Target, the ribosomal-protein-alanine N-acetyltransferase of Methanohalophilus: MLFRRFEGRDFAEVLQIEMEAFDDHDPYTYMNFYEMNPEGFLVAESGKTITGFVMGYRSSEQEGRIFSLAVKKEFQRRGIGQALLQVIQRHFRNLNVKYVRLEVRASNKNARRLYSRMGFVDSWYEPGYYIDGECGIIMKKYLYPAGLYEDLLTDNWPVIS

Starting design, an 82-residue minibinder: ETPAERKFLAILKPASATFSSFVRALARGKSVDEDDVIDLLDELEEIINDPDIPEKYLYVLTYIYKKSQLILKEVRKRKARQ

Predicted structure:
């Protein structure tokens, strides 16, 4: 399994996966994201097949945001979603992001279990967050313990900020 | 962004919004006007044949075009069953 940056030739496969995973399908959103945040648009590739993608961007000096994450139906339950989350989190660490935020449908039990297993915690609930009125759950993961290791690991701390 | 990127991103936005409305309507069991789908297909065919189109925009617009052809078939199929 290869993890790499998205390229223009990947659009059809990524949009097909997105269409299978979500109700709101908007190709413009994906092109606009690519233009503005190309380094945060990553794909998982097996052979010549795109098996999944993640889209994340630095939304503020301290915050990284996962905009979208999906795995092709035939390739689910193989750890690809976890691997995509690991790769995008490494990208955020390299940008000195303090915490990562995402939103997920309250009814999406599989995604919520994955995010919880990866160390994301529920931060708040937003009634009517989605177009159909479903509650959204905002989840966060802190990439560094607040204040704990700045003094202890100054020479060996992996991030310069 | 280049002048070409601005041009094609501005063209893509309304085309994508129209396409997305068709997908959403069909997924929810709502009707889609056949003539609106035909109009989108005619616009996309002209855009895709622009010799200045950057390859990345050709990929995404061709995707929309091919999917809109499938939407037109589905719209006609549902109309014939009424």
């Amino acid at each position: 399994m290869l993890f790499r940056r998205f390229e223009g030739r990947d659009f059809a496969e990524v949009l097909q996966i997105e269409m299978e995973a979500f109700d709101d399908h908007d190709p413009y959103t994906y092109m606009n994201f690519y233009e503005m945040n190309p380094e945060g648009f990553l794909v998982a590739e097996s052979g010549k097949t795109i098996t999944g993608f993640v889209m994340g961007y630095r939304s503020s000096e301290q915050e990284g945001r996962i905009f979208s994450l999906a795995v092709k139906k035939e390739f689910q339950r193989r750890g690809i979603g976890q691997a995509l989350l690991q790769v995008i989190q490494r990208h955020f660490r390299n940008l000195n992001v303090k915490y990562v935020r995402l939103e997920v449908r309250a009814s999406n039990k599989n995604a919520r279990r994955l995010y919880s297993r990866m160390g994301f915690v529920d931060s708040w609930y937003e009634p009517g967050y989605y177009i159909d009125g479903e509650c959204g759950i905002i989840m966060k993961k802190y990439l560094y313990p607040a204040g704990l290791y700045e003094d202890l690991l100054t020479d060996n701390w992996p991030v310069i900020s | 962004e280049t002048p070409a990127e601005r041009k094609f991103l501005a063209i893509l936005k309304p085309a994508s919004a129209t396409f997305s409305s068709f997908v959403r309507a069909l997924a929810r069991g709502k009707s889609v006007d056949e003539d609106d789908v035909i109009d989108l297909l005619d616009e996309l065919e002209e855009i895709i044949n622009d010799p200045d189109i950057p390859e990345k925009y050709l990929y995404v617009l061709t995707y929309i075009y091919k999917k809109s052809q499938l939407i037109l078939k589905e719209v006609r199929k549902r109309k014939a069953r009424q």

The site centred on a hydrophobic patch formed by the target's Phe11, Leu15, Pro27, Tyr28 and Met31. The loop from Phe22 to Asp26 bordered it on one side, and Asn32, Tyr34 and Glu35 on another. The binder covered this surface with helices 1 and 3.

All structures and outcomes here were computed predictions, not laboratory measurements. Each variant was made from the best design so far, called the template, and compared with it.

The first substitution, I64V, shortened a helix 3 isoleucine that rested against the target's Pro27. After I64V, the binder was predicted to bind far more loosely. No reliable bound arrangement emerged, so the valine's contacts could not be read. Valine is only one carbon smaller, which suggested that the fit against Pro27 depended on the full reach of isoleucine.

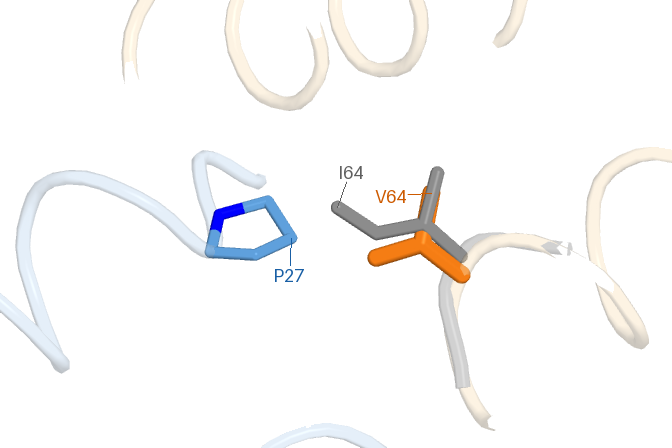
I64V overlaid on the template's pose near target Pro27, with the old side chain in gray, the new one in orange and the target in blue. Each close-up shows one of several predicted models, with close polar atoms joined by dashes; only those that persist from model to model count as bonds in the text.

S20Y replaced a helix 1 serine that hydrogen-bonded to the backbone of the target's His25. The binder with S20Y was predicted to bind far less avidly than the template, and it could not be placed with confidence. A serine that reaches the target's backbone sits close to it, so there was probably little room for an aromatic ring.

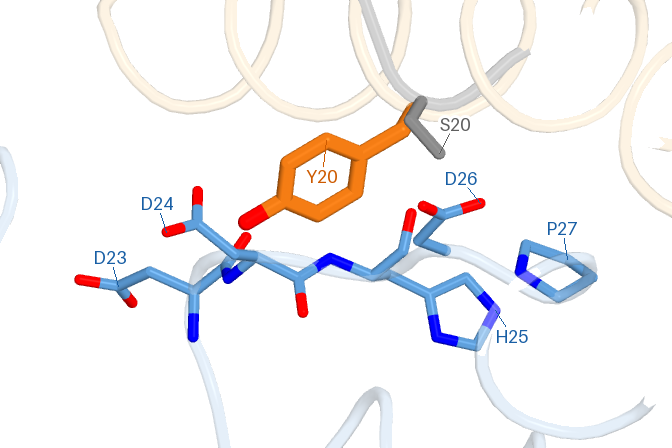
S20Y overlaid on the template's pose, with target residues Asp23 through Pro27.

K67Y changed a helix 3 lysine that donated a hydrogen bond to the target's Gln16. The computed result was a large loss of binding relative to the template. The complex was too uncertain to assign new contacts. A rigid, bulky ring may have fitted poorly where the flexible lysine had been.

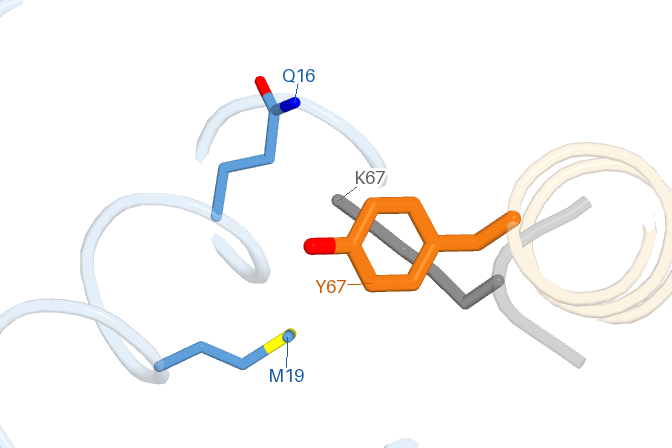
K67Y beside the target's Gln16 and Met19.

L12F enlarged a helix 1 leucine that lay against the target's Tyr28 and Met31. Relative to the template, L12F greatly weakened the modelled association and left no dependable pose. Both side chains are hydrophobic, so the likely problem was shape, with the broad ring crowding a space that suited leucine.

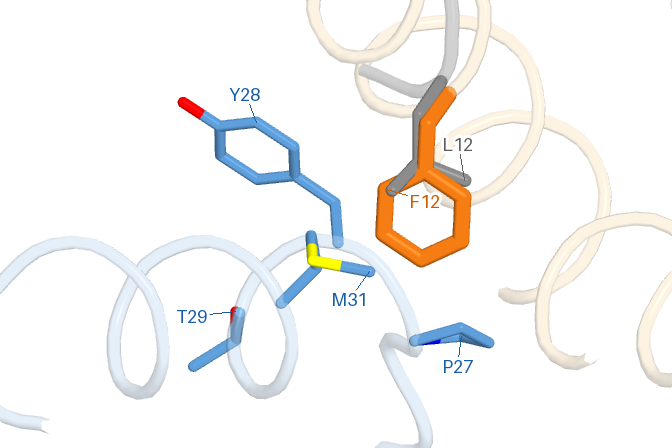
L12F overlaid on the template's pose, with target Pro27, Tyr28, Thr29 and Met31.

E5D and L9R came together on helix 1. The binder's Glu5 sat near the like charge of the target's Glu35, and Leu9 touched the target's Tyr28 and Asn32. The pair was expected to leave binding about as it was, and the template was kept. Arg9 still touched Tyr28 and formed a salt bridge with Glu35, while Asp5 made no stable contact. Elsewhere, the binder's Tyr63 lost its packing against the target's His25. Gains and losses may have cancelled, although the two substitutions could not be weighed separately.

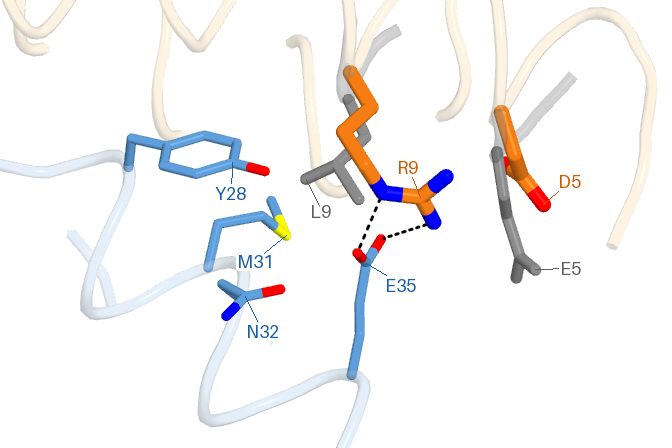
L9R and E5D with the target's Tyr28, Met31, Asn32 and Glu35.

Y57W and Y63M replaced two tyrosines on helix 3. Tyr57 leaned on the target's Met31 and hydrogen-bonded to Glu35. Tyr63 spanned the target's Ala12, Leu15, His25 and Pro27, with a hydrogen bond to His25. Predicted affinity fell sharply, and no credible complex was obtained. Both hydroxyls were gone and both side chains had changed shape, so either substitution could have been responsible.

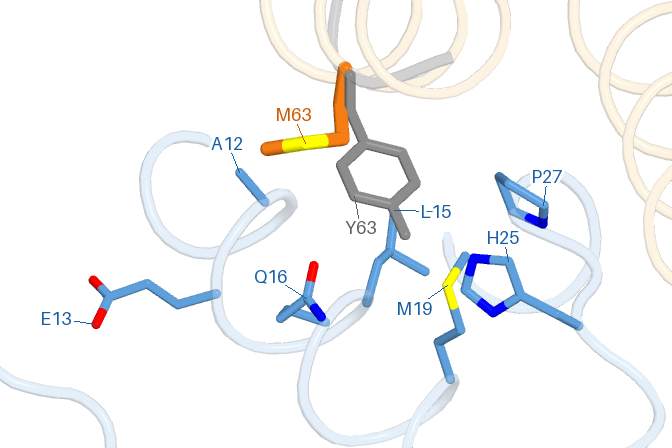
Y63M overlaid on the template's pose, with target residues including Ala12, Leu15, His25 and Pro27.

L9K put a lysine in place of the leucine that touched the target's Tyr28 and Asn32, leaving the binder's Glu5 as it was. After L9K, the binder was predicted to bind more tightly, and this variant became the template. Lys9 stayed against Tyr28, hydrogen-bonded to Asn32 and formed a salt bridge with the target's Glu35. Glu5 no longer sat close to Glu35. Lysine apparently supplied both a hydrocarbon stem for the ring and a charged tip for the polar rim. Arginine, paired with E5D, had made the same salt bridge without a net gain, so the bond to Asn32 may have mattered too.

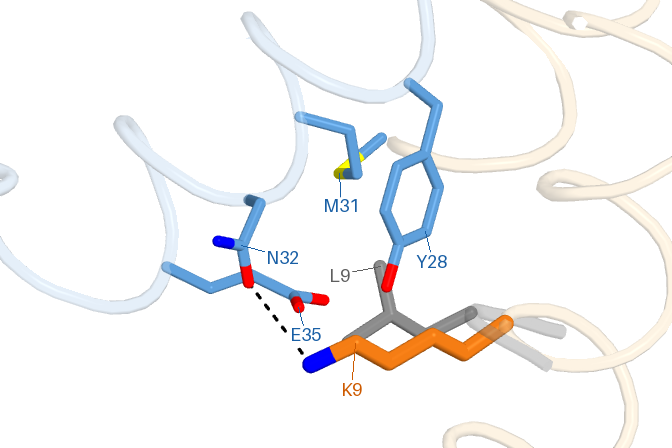
L9K among the target's Tyr28, Met31, Asn32 and Glu35.

K56F removed a helix 3 lysine that lay along the target's Met31 and Glu35 and formed a salt bridge with the latter. The binder with K56F was predicted to bind less avidly than the template. Phe56 reached the target's Phe6, Gly8, Phe11, Met31 and Tyr34, and the binder's Lys9 picked up contact with Met31. The wider nonpolar contact seemingly did not repay the lost charge pair.

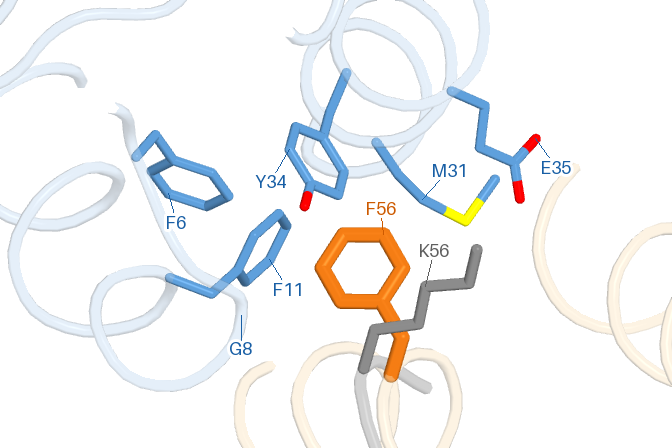
K56F with the target's Phe6, Gly8, Phe11, Met31, Tyr34 and Glu35.

Y57W was then made alone, at the tyrosine that touched the target's Met31 and hydrogen-bonded to Glu35. The prediction was a large loss of binding against the template, with no trustworthy placement. Tryptophan is larger and holds its hydrogen-bond donor elsewhere, so it probably could not serve both partners. This substitution might have sufficed to sink the earlier pair, which left the effect of Y63M unknown.

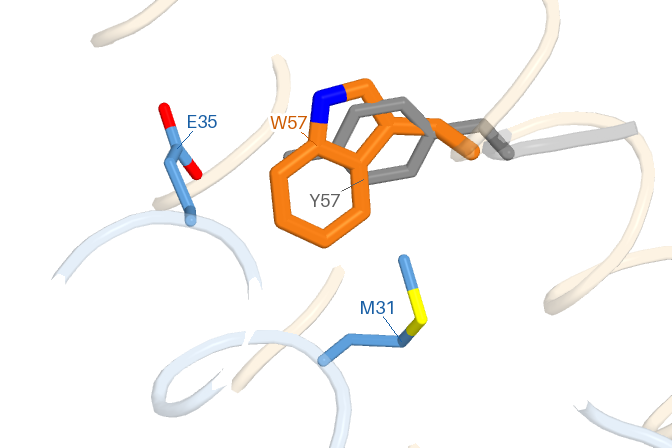
Y57W next to the target's Met31 and Glu35.

V60M lengthened a helix 3 valine seated against the target's Phe11 and Met31. Relative to the template, V60M severely weakened the computed association. The binder's position became uncertain, so no methionine contacts could be assigned. This central spot probably had room for a compact, branched side chain and little more.

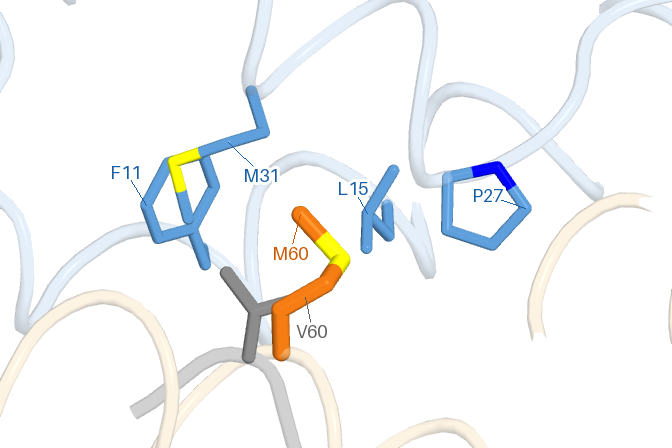
V60M with the target's Phe11, Leu15, Pro27 and Met31.

K56Y returned to the lysine that touched the target's Met31 and paired with Glu35. It was expected to weaken binding greatly. Tyr56 still touched both residues and offered Glu35 a neutral hydrogen bond in place of the salt bridge. As with phenylalanine, loss of the positive charge was a plausible cause, but the contacts did not explain why tyrosine cost more.

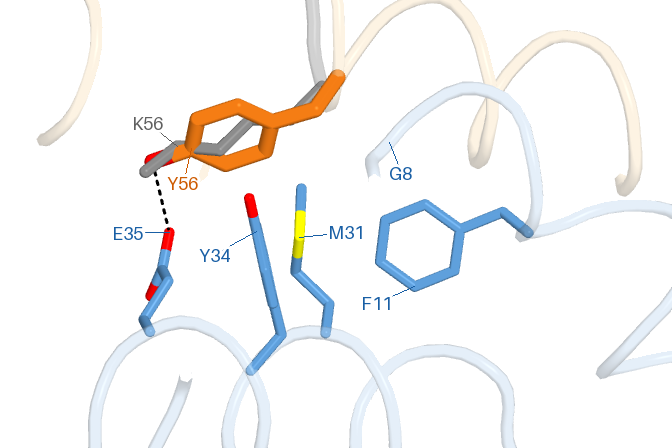
K56Y with the target's Gly8, Phe11, Met31, Tyr34 and Glu35.

S20H and K56Q were combined. In this template, Ser20 only grazed the target's Asp26 and Pro27, while Lys56 held its salt bridge to the target's Glu35. Predicted affinity went far down, and the binder found no well-defined position. Added bulk at position 20 and lost charge at position 56 each echoed an earlier loss, but their shares could not be separated.

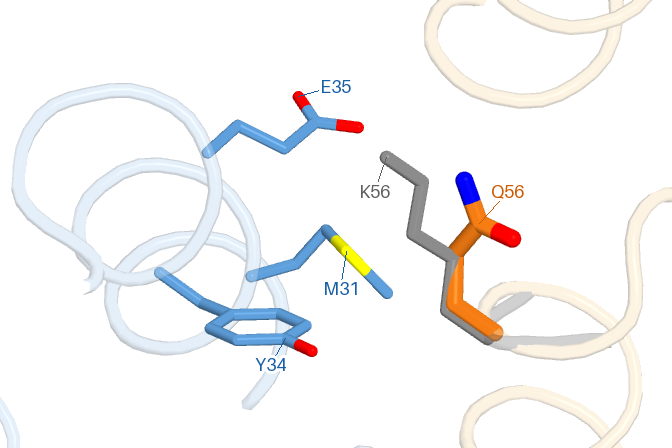
K56Q overlaid on the template's pose, with target Met31, Tyr34 and Glu35.

A27K changed a helix 1 alanine that had no stable contact with the target. After A27K, the binder was expected to bind much more tightly, and the variant became the template, carrying L9K with it. Lys27 hydrogen-bonded to the backbone of the target's Met19 and Phe22, where a helix gave way to the loop. Carbonyl oxygens at the end of a helix often lack partners and suit a positively charged donor. The long side chain probably added an anchor that alanine could not provide.

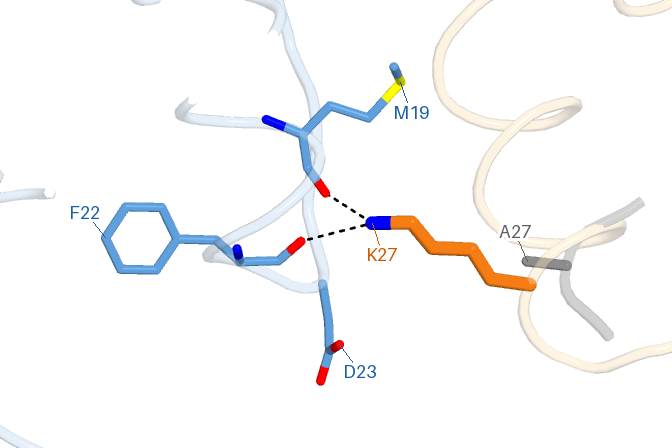
A27K beside the target's Met19, Phe22 and Asp23.

A15V and K67T came as a pair. Ala15, on helix 1, had no lasting target contact, and Lys67, on helix 3, hydrogen-bonded to the target's Gln16. The binder with both was predicted to bind more avidly than the template, and both were carried forward. Val15 also made no lasting contact, while Thr67 gave up the hydrogen bond and merely brushed the target's Met19. These contacts did not explain the gain, and neither substitution was tested alone. The bond to Gln16 did appear dispensable, consistent with bulk having been the trouble in K67Y.

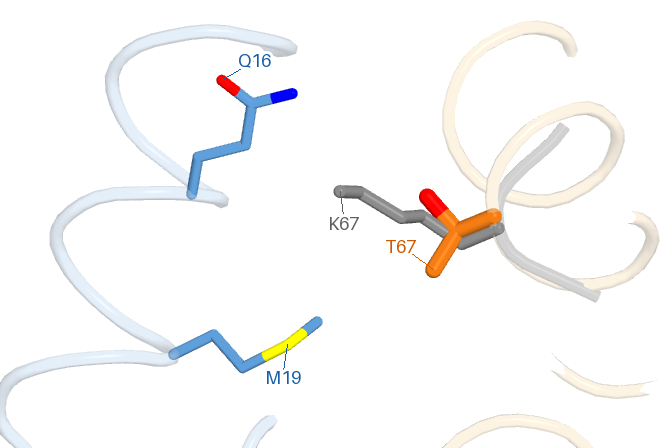
K67T near the target's Gln16 and Met19.

Y57I put an aliphatic side chain in place of the tyrosine that engaged the target's Met31 and Glu35. The computed result was a loss of binding relative to the template. Ile57 kept the Met31 contact but could not hydrogen-bond to Glu35. The binder's Lys9 gained packing against Glu35 while losing its Tyr28 contact and its bond to Asn32, and the binder's Tyr63 gained contact with the target's Pro27. Taken with Y57W, this suggested that the position needed both the shape of tyrosine and its hydroxyl.

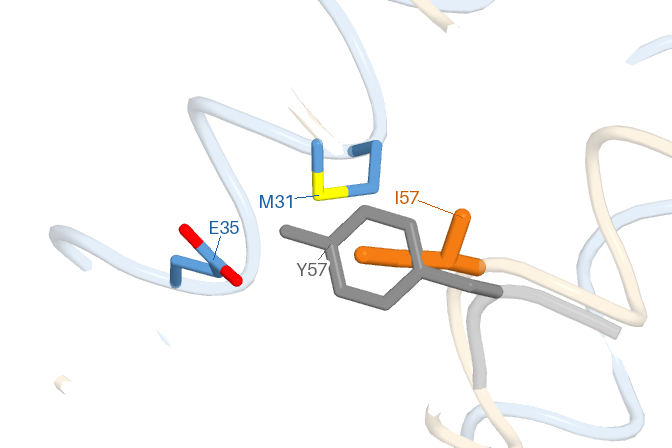
Y57I next to the target's Met31 and Glu35.

Y59R and I64E introduced two charges on helix 3. Tyr59 had covered the target's Gly8, Arg9 and Phe11, and Ile64 had rested on the target's Pro27. Relative to the template, the pair greatly weakened the predicted association and gave no convincing complex. Arg59 may have been repelled by the target's Arg9, and Glu64 would have brought a charge against a nonpolar ring. Either or both could have caused the loss.

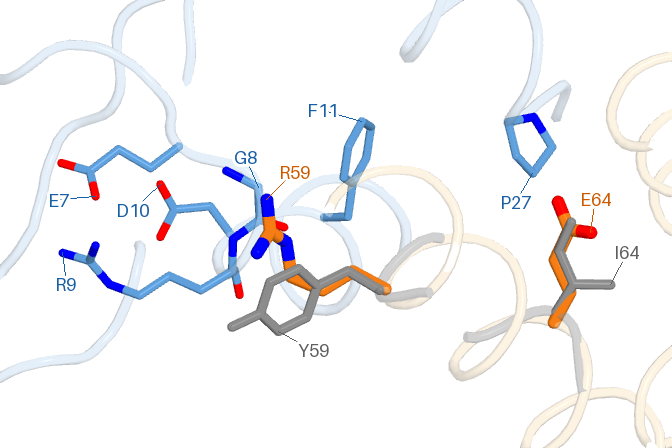
Y59R and I64E overlaid on the template's pose, with target Glu7 through Phe11 and Pro27.

The best design overall carried L9K, A15V, A27K and K67T: ETPAERKFKAILKPVSATFSSFVRALKRGKSVDEDDVIDLLDELEEIINDPDIPEKYLYVLTYIYKTSQLILKEVRKRKARQ

It was predicted to bind far better than the starting design, and its interface was modelled with confidence. Near Lys27, the binder's Val23 also touched the target's Met19 and His25, and the binder's Arg24 formed a salt bridge with the target's Asp24.

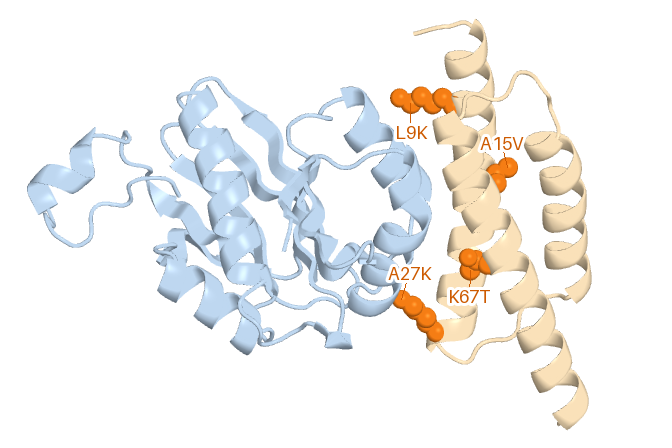
The whole final complex, with the target in pale blue, the binder in pale orange and the side chains that differ from the start as orange spheres.

The predictions favored a closely fitted hydrophobic centre on the binder: Leu12 against the target's Tyr28 and Met31, Val60 against Phe11 and Met31, and Ile64 against Pro27. The binder's Lys13, Ser16, Phe19, Tyr59 and Tyr63 also carried contacts, although none was varied alone. Around the rim, the predictions favored positive charges and hydrogen-bond donors, with the binder's Lys9, Lys56 and Tyr57 gathered at the target's Glu35, and Lys27 reaching the target's backbone at Met19 and Phe22. Small polar residues suited binder position 20 and, less certainly, position 67. The changes to avoid were enlarging binder positions 12 or 60, shortening Ile64, placing aromatic rings at 20 or 67, removing the charge at 56, and exchanging Tyr57 for a larger ring or a purely nonpolar side chain.